An arginine on a loop is the landmark of the site we are looking at. Near it lie acidic side chains, and beyond them tyrosines, leucines and an asparagine on helices and strands. The protein is ABC-three component system middle component 6 from Lactobacillaceae, or possibly one domain of it, and our binder is a nanobody. Every structure and binding effect you will see is computed, and nothing has been measured.

Here is the target: MTRMRKMLLLDQNKTPQNTVYYLSAVIMGLLAHNDNLDYIELLERLEIQSKRDVNPIFFGLALNFLYLIDKIRLDERGNLHVS

And here is the starting nanobody: QVQLVESGGGLVRPGGSLRLSCAASGSISSFVYTGWYRQAPGKQRELVARIYKDGSISYADSVKGRFTISRDNAKNAVYLQMNSLKPEDTAVYYCNALSIGPPPTAYWGQGTQVTVSS

A model of the two together, with the target as the first chain:
Amino acid sequence: MTRMRKMLLLDQNKTPQNTVYYLSAVIMGLLAHNDNLDYIELLERLEIQSKRDVNPIFFGLALNFLYLIDKIRLDERGNLHVS
Amino acid sequence: QVQLVESGGGLVRPGGSLRLSCAASGSISSFVYTGWYRQAPGKQRELVARIYKDGSISYADSVKGRFTISRDNAKNAVYLQMNSLKPEDTAVYYCNALSIGPPPTAYWGQGTQVTVSS
């Protein structure tokens, strides 16, 4: 049981969908406290909070997901806003 | 997908000038902004200058009046003219750009060393 649960959690944590969902949640938390954050500053804060380098591909996928479900927008000056 | 390559760094005496260039491998006409950051040893990376799609420009207070950012959309290039250089300007200078996407993506060059020393 314990070995099987550990394997399942690792598999789920490593899938692209799980990474995108996790990053999306952290991004929404950061923007809830600091609306109007520059794209680069948001990524830096995300890396600080997660205590690791964030794959820029998954960061972009998380932003695109949030944009498509109308939770954020990127303005013409590169700042992110909660919709 | 877009590569940014800096050039023009080097060693210069205080009061001297350097011109940094950043060549993009793809079209820069769709970038939200393009600009320059720098990082000195033991310090956080900082914004030096940024030029937005609409042509507006932002400078760090420490470089206003001494540095000028410009771009040439036909050549897919961004430039940083650095005059009246000081030892405090010593750093690795990074070109960066933000594309709108999809997905929105920041691009970074590998950096060029600028050293201002007697």
């Amino acid at each position: 049981m314990t070995r099987m649960r550990k394997m399942l959690l690792l598999d789920q944590n490593k899938t692209p969908q799980n990474t995108v969902y996790y990053l999306s949640a952290v991004i929404m938390g950061l923007l809830a406290h600091n609306d109007n954050l520059d794209y680069i500053e948001l990524l830096e804060r995300l890396e600080i909070q997660s205590k690791r380098d964030v794959n820029p591909i998954f960061f972009g996928l998380a932003l695109n997901f949030l944009y498509l479900i109308d939770k954020i927008r990127l303005d013409e000056r590169g700042n992110l806003h909660v919709s | 997908q877009v590569q940014l390559v800096e050039s023009g760094g080097g060693l210069v005496r205080p009061g001297g000038s350097l011109r940094l260039s950043c060549a993009a491998s793809g079209s820069i006409s769709s970038f939200v902004y393009t600009g320059w950051y720098r990082q000195a040893p033991g310090k956080q990376r900082e914004l030096v200058a940024r030029i937005y799609k609409d042509g507006s420009i932002s400078y760090a207070d420490s470089v206003k009046g001494r540095f000028t950012i410009s771009r040439d959309n036909a050549k897919n290039a961004v430039y940083l003219q650095m005059n009246s250089l000081k030892p405090e300007d010593t750093a690795v200078y990074y070109c960066n750009a933000l594309s709108i996407g999809p997905p929105p993506t920041a691009y970074w060059g590998q950096g060029t060393q600028v050293t201002v020393s007697s």

Numbering runs sequentially along each chain, with no antibody scheme. That arginine is the target's Arg77, and the nanobody's CDR1 and CDR2 loops gather around it and the target's Asp38. CDR3 lies across the target's Tyr39, Asn64 and Leu74, while the framework meets Ile40 and Glu44. Each step mutates the best nanobody so far, which we call the reference.

We begin with V32H, Y52S and P102Y. Val32 in CDR1 and Tyr52 in CDR2 both rest against the target's Arg77, and Pro102 in CDR3 grazes Asn64. The variant comes out far behind in the prediction. It has no reliable pose, so we can only suspect that changing both neighbors of the arginine is costly.

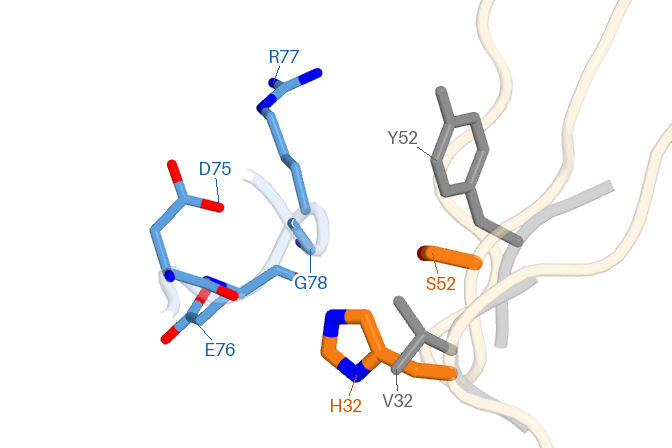
V32H and Y52S beside the target's Asp75, Glu76, Arg77 and Gly78, with old side chains gray, new ones orange and target residues blue. Dashes in these pictures mark polar contacts in a single prediction; a bond that most other predictions lack is treated as absent in the text.

Next is P104I, in CDR3. The proline lies against the target's Tyr39 and Leu74, with a backbone hydrogen bond to Tyr39. This mutation is predicted to stabilize the complex, and it enters the reference. Isoleucine keeps both packing partners, adds Tyr67 and makes its backbone hydrogen bond to Asn64 instead, although the binder's Tyr33 leaves Ile40. Probably the branched side chain fills this hydrophobic patch better, and unlike proline it has a backbone NH to offer.

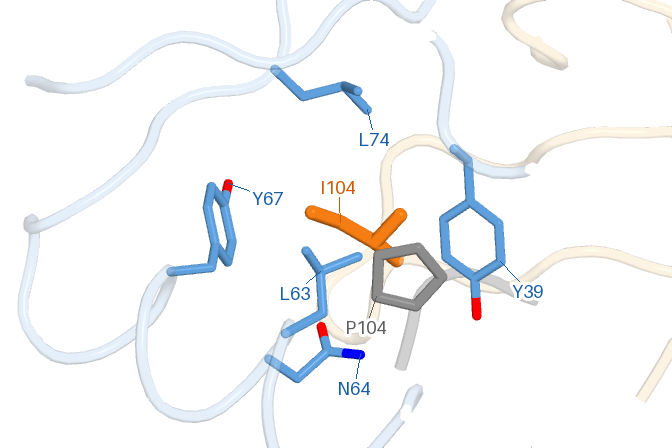
P104I among the target's Tyr39, Leu63, Asn64, Tyr67 and Leu74.

Now take Y52V, L98I, P102R and I104F together. Tyr52 sits on the target's Arg77; in CDR3, Leu98 covers Tyr39, Leu74 and Gly78, Pro102 brushes Tyr67, and Ile104 fills its patch. Predicted affinity is much lower. No convincing pose emerges, and we cannot single out a cause.

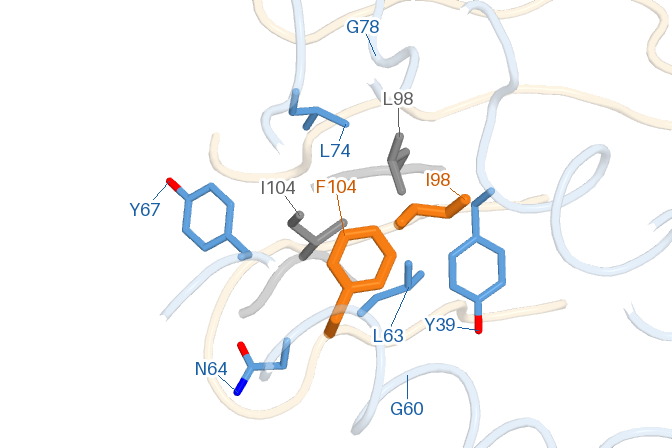
I104F and L98I near the target's Tyr39, Asn64, Tyr67, Leu74 and Gly78.

Y52K changes only the tyrosine lying against the target's Arg77. It is predicted to destabilize the complex severely, and the binding pose is left uncertain. A plausible reading is that lysine gives up the ring's contact and puts a positive charge beside another.

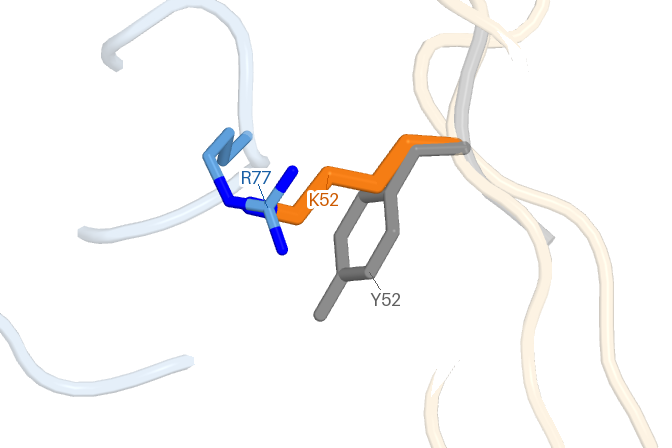
Y52K, laid onto the earlier pose, beside the target's Arg77.

The following step combines Y33E, Y52W, S56F and P103N. Tyr33 in CDR1 hydrogen-bonds to the target's Asp38, Tyr52 leans on Arg77, Ser56 in CDR2 hydrogen-bonds to that arginine, and Pro103 in CDR3 skims Asn64. In the prediction, this set falls well behind. Without a trustworthy pose, repulsion between the new glutamate and Asp38 is just one candidate explanation.

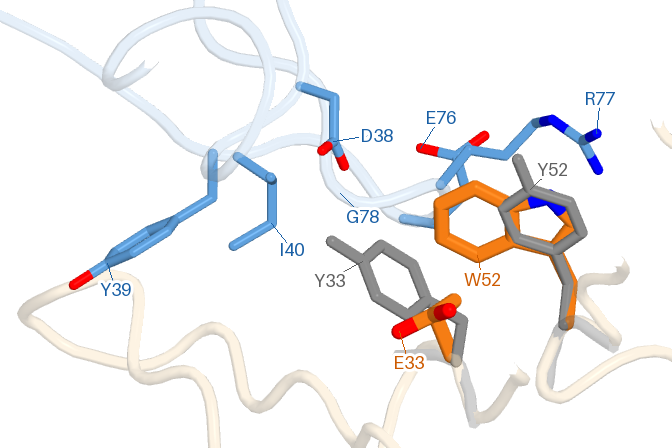
Y33E and Y52W, laid onto the earlier pose, near the target's Asp38, Ile40 and Arg77.

What about Y33M alone? The tyrosine both packs against the target's Asp38 and hydrogen-bonds to it. Predicted affinity drops sharply. Methionine still lies against Asp38, and the binder's Val32 picks up Gly78, but the hydrogen bond is gone. A flexible, nonpolar chain seems a poor partner for this acidic spot.

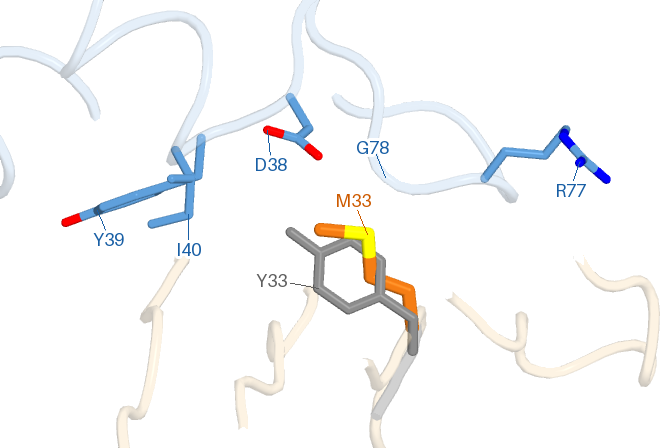
Y33M with the target's Asp38, Tyr39, Ile40, Arg77 and Gly78.

Y33V replaces that same partner of the target's Asp38 with something smaller. This one is predicted to destabilize the complex greatly. Valine only grazes Arg77 and Gly78, while the binder's Val32 loses Arg77 and its Ile104 loses Tyr39. It is probably too short to reach the aspartate.

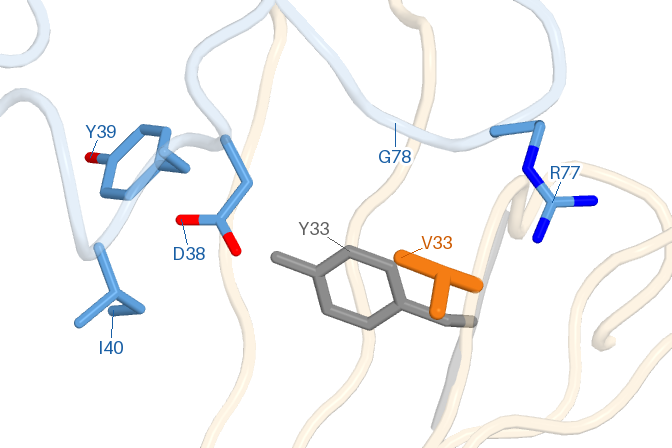
Y33V with the target's Asp38, Tyr39, Ile40, Arg77 and Gly78.

We turn to I104D, where isoleucine nestles among the target's Tyr39, Tyr67 and Leu74 and bonds to Asn64 through its backbone. The prediction puts the variant far behind. Aspartate retains only a faint touch on Asn64, likely because burying a charge among rings and a leucine costs too much.

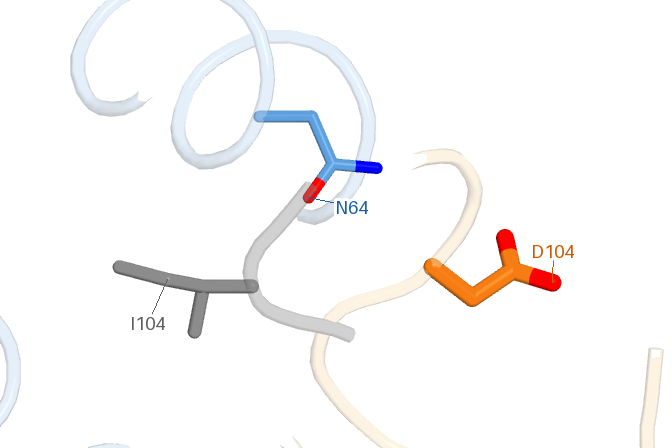
I104D beside the target's Asn64, with the old binder laid onto the new pose.

Then come V32E, S56A and I104R. Val32 and Ser56 both contact the target's Arg77, and Ile104 occupies the hydrophobic patch. Predicted affinity is far lower, with no dependable pose. A charge at 104 may again be the trouble, though the other mutations could contribute.

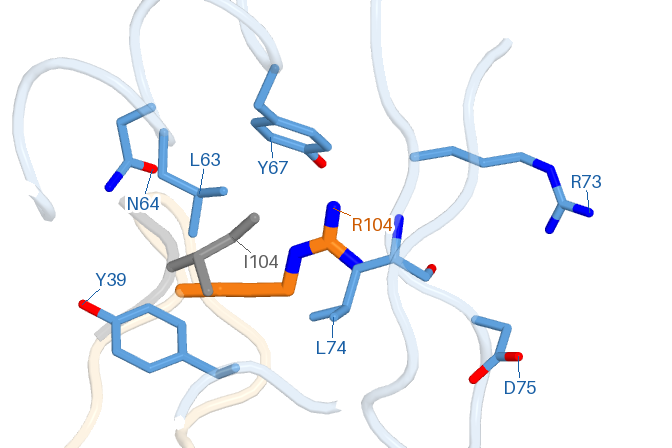
I104R, laid onto the earlier pose, near the target's Tyr39, Asn64, Tyr67 and Leu74.

Consider V32A, Y33R and D54E. Val32 rests on the target's Arg77, Tyr33 bonds to Asp38, and Asp54 in CDR2 hardly reaches Arg77. The prediction is about level, so the reference stays. Alanine still meets Arg77, and salt bridges form from Arg33 to the target's Asp38, Glu54 to Arg77, and the binder's Arg50 to Glu41. But in CDR3, Ile100 loses Leu74, Ile104 loses Tyr39, and Leu98 trades Gly78 for Asp38 and Ile40. The charge pairs may merely offset the lost packing.

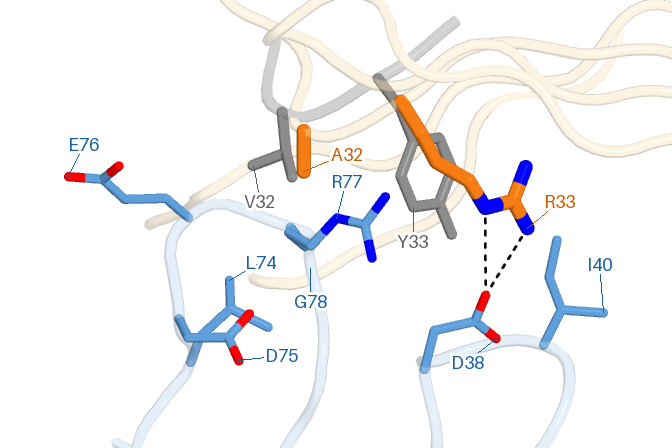
Y33R and V32A near the target's Asp38, Ile40, Arg77 and Gly78.

Our next mutations are Y33I, R50S, Y52N and I100V. Tyr33 bonds to the target's Asp38, Arg50 in CDR2 forms a salt bridge with it, Tyr52 covers Arg77, and Ile100 touches Leu74. Together they are predicted to destabilize the complex heavily. The pose is unresolved, but removing both partners of Asp38 is a reasonable suspect.

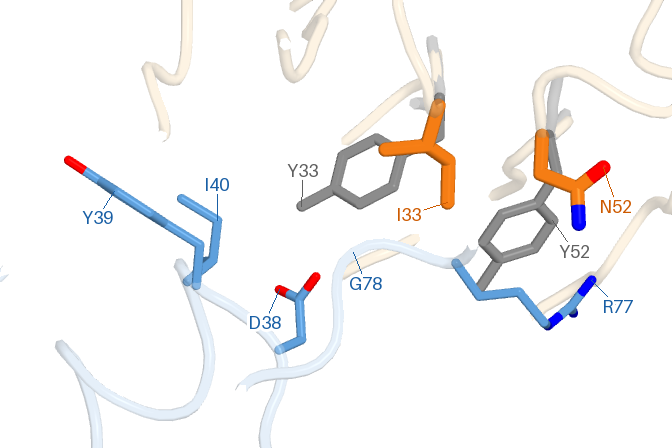
Y33I and Y52N, laid onto the earlier pose, near the target's Asp38, Ile40 and Arg77.

Y52E, L98Y and I104V change the tyrosine on the target's Arg77 and two residues that share Tyr39 and Leu74. This variant comes out a long way behind in the prediction. There is no credible pose to explain why, but offering the arginine an opposite charge does not rescue this combination.

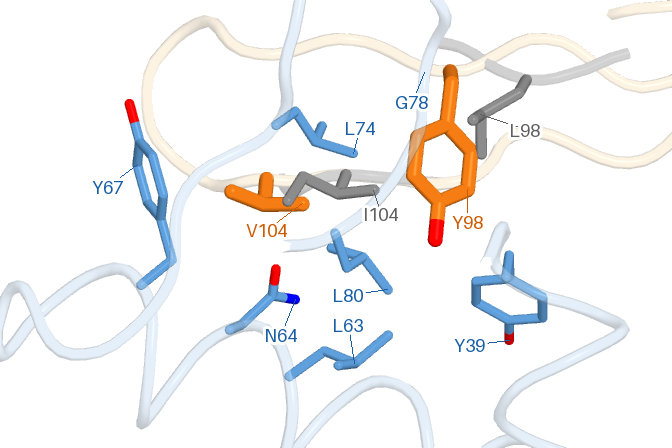
I104V and L98Y near the target's Tyr39, Tyr67, Leu74 and Gly78.

D54I alters an aspartate that is only just in contact with the target's Arg77. Predicted affinity falls steeply. The isoleucine lies against Glu76, and the contacts alone hardly account for so large an effect. Perhaps the acid helps at a distance, or supports the turn of CDR2.

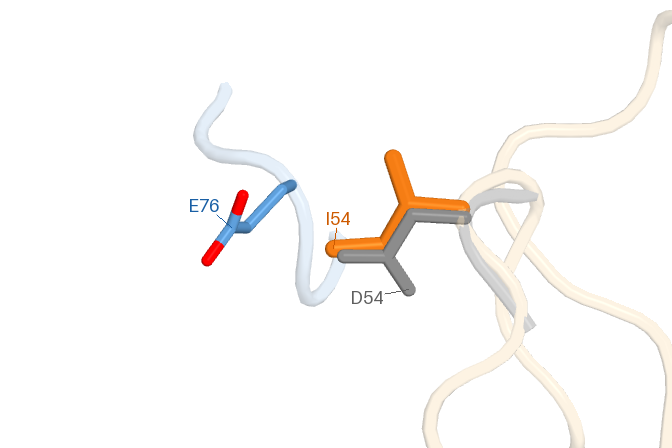
D54I beside the target's Glu76, with the old binder laid onto the new pose.

Within CDR3 we now have I100T, P103F and A106P. Ile100 rests on the target's Leu74, Pro103 grazes Asn64, and Ala106 sits against Tyr39. The trio comes out ahead in the prediction and joins the reference. Phe103 packs against Asn64 and Leu68, Pro106 keeps Tyr39, Thr100 lightly touches Tyr67 and Leu74, and the binder's Ile104 gains Leu63. Meanwhile its Tyr33 loses the hydrogen bond to Asp38, and Leu98 leaves Gly78. Wider coverage of the helix or a stiffer loop could explain the gain, but no mutation is isolated.

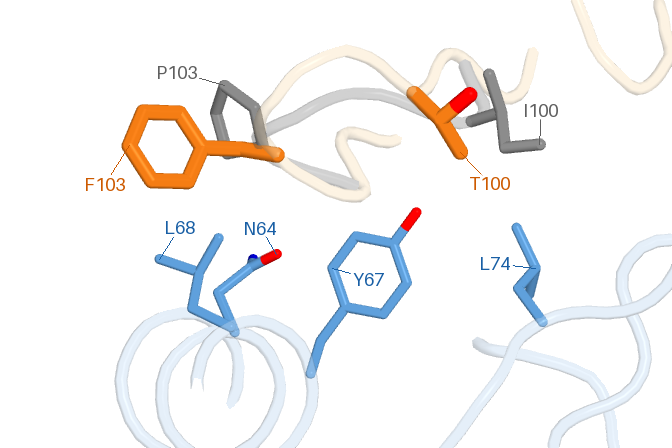
P103F and I100T with the target's Asn64, Tyr67, Leu68 and Leu74.

Next we make V32T, R50Y, S56Q and P106W. Val32 and Ser56 contact the target's Arg77, Arg50 pairs with Asp38, and Pro106 lies on Tyr39. Predicted affinity is much lower. Tyr50 and Gln56 find no lasting partner, and Thr32 only skims Glu76 and Gly78. Trp106 spreads over Tyr39, Leu63 and Leu74, while the binder's Leu98 and Ile104 lose Tyr39. Despite some new contacts elsewhere, the missing salt bridge and that crowding probably dominate.

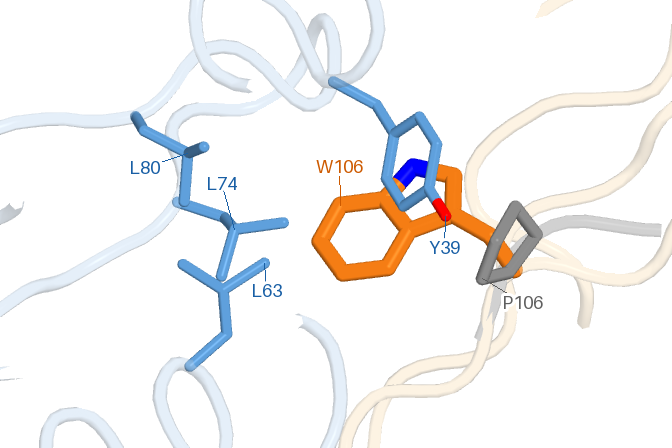
P106W among the target's Tyr39, Leu63, Leu74 and Leu80.

S56I removes the serine that hydrogen-bonds to the target's Arg77. Predicted affinity is essentially unchanged, and we keep the reference. Isoleucine packs against the arginine instead, while the binder's Asp54 comes near the like-charged Glu76. Packing apparently can substitute for this hydrogen bond.

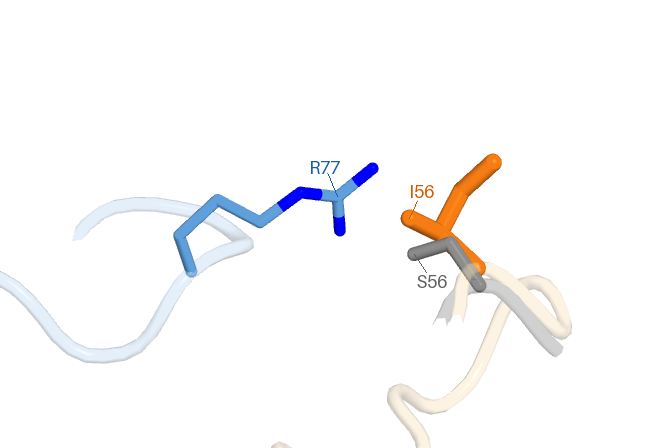
S56I beside the target's Arg77.

Now look at Y33W, Y52Q, P102V and F103T. By this point Tyr33 only brushes the target's Asp38, Ile40, Arg77 and Gly78. Tyr52 rests on Arg77, Pro102 grazes Tyr67, and Phe103 covers Asn64 and Leu68. These mutations are predicted to stabilize the complex, and all four are carried forward. Trp33 packs against Asp38, Ile40 and Gly78, and Gln52 lies along Arg77 and hydrogen-bonds to its backbone. Thr103 keeps Asn64, Val102 skims Tyr67 and Leu68, and the binder's Gly101 gains a backbone hydrogen bond to Tyr67, though Ile104 loses Leu63. The broad ring and the long, neutral amide plausibly suit this loop region, but the credit belongs to the set.

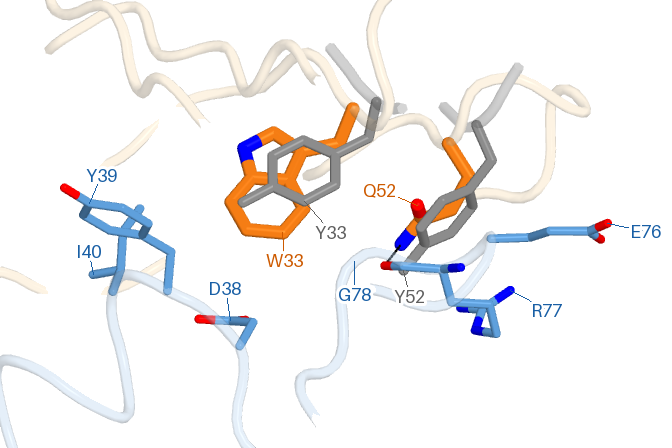
Y33W and Y52Q near the target's Asp38, Ile40, Arg77 and Gly78.

R50L, L98M, G101Y and I104F follow. Arg50 pairs with the target's Asp38, Leu98 covers Tyr39 and Leu74, Gly101 bonds to Tyr67, and Ile104 fills its patch. The prediction leaves this variant far behind. The nanobody docks differently, with Phe104 against Gly60, Leu63, Asn64 and Tyr67. Met98 keeps just Tyr39, Leu50 grazes Leu74, and Tyr101 has no stable partner. Losing the salt bridge while enlarging CDR3 may undo the original fit.

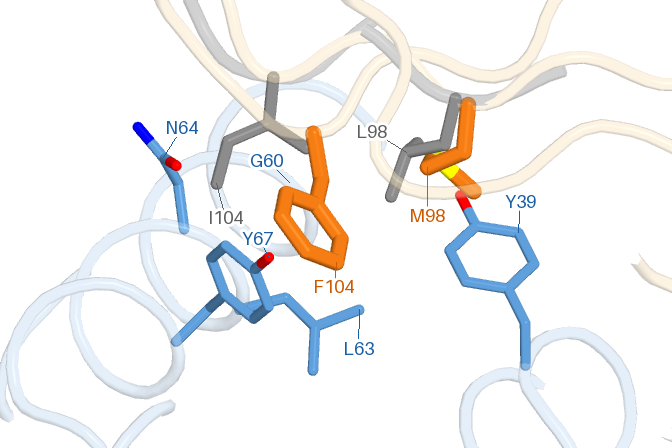
I104F and L98M near the target's Tyr39, Gly60, Leu63, Asn64 and Tyr67, with the old binder laid onto the new pose.

Take R50K, T100D and I104V. Arg50 bridges to the target's Asp38, Thr100 now hydrogen-bonds to Tyr67, and Ile104 touches Tyr39, Tyr67 and Leu74. They are predicted to destabilize the complex strongly. The pose shifts, and although Lys50 keeps the salt bridge and a few contacts appear elsewhere, Val104 no longer reaches Tyr39. Asp100 gives up the bond to Tyr67 and sits against Leu74. A smaller side chain in the patch and a charge beside leucine are the likely costs.

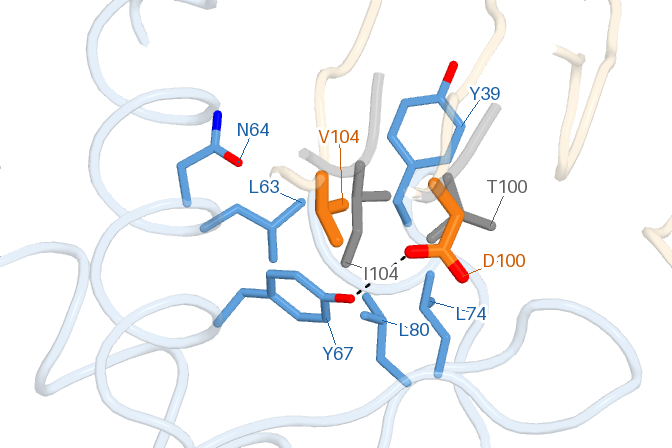
I104V and T100D near the target's Tyr39, Asn64, Tyr67 and Leu74.

So the best design overall carries Y33W, Y52Q, I100T, P102V, P103T, P104I and A106P. It comes out far ahead of the start in the prediction, with a confidently modelled interface.

Here is its sequence: QVQLVESGGGLVRPGGSLRLSCAASGSISSFVWTGWYRQAPGKQRELVARIQKDGSISYADSVKGRFTISRDNAKNAVYLQMNSLKPEDTAVYYCNALSTGVTITPYWGQGTQVTVSS

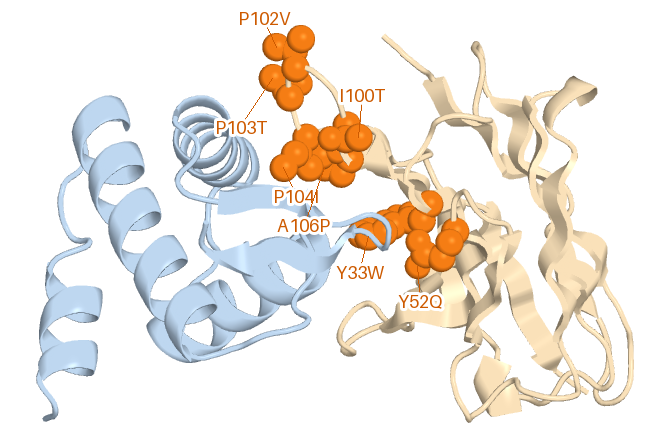
The final complex, with the target pale blue, the binder pale orange and side chains that differ from the start as orange spheres.

What does this target want? The predictions favor a hydrophobic CDR3 core on its Tyr39, Tyr67 and Leu74, with isoleucine at binder position 104, the only gain shown by a single mutation, supported by Leu98 and Pro106. Around that core, the binder's Thr100 and Gly101 hydrogen-bond to Tyr67, and Thr103 meets Asn64. For the target's Asp38, they favor arginine at 50 and a large aromatic at 33, where arginine is also tolerated in combination. The framework's Tyr37 and Trp108 cover the target's Ile40. Beside its Arg77, they favor glutamine or tyrosine at 52 and an acid at 54, while 56 accepts serine or isoleucine.

The predictions argue against a charge at 104, lysine at 52, methionine or valine at 33, and isoleucine at 54. Every variant that replaces Arg50 or Leu98 also falls behind in the prediction, though always alongside other mutations, so treat that warning as less certain.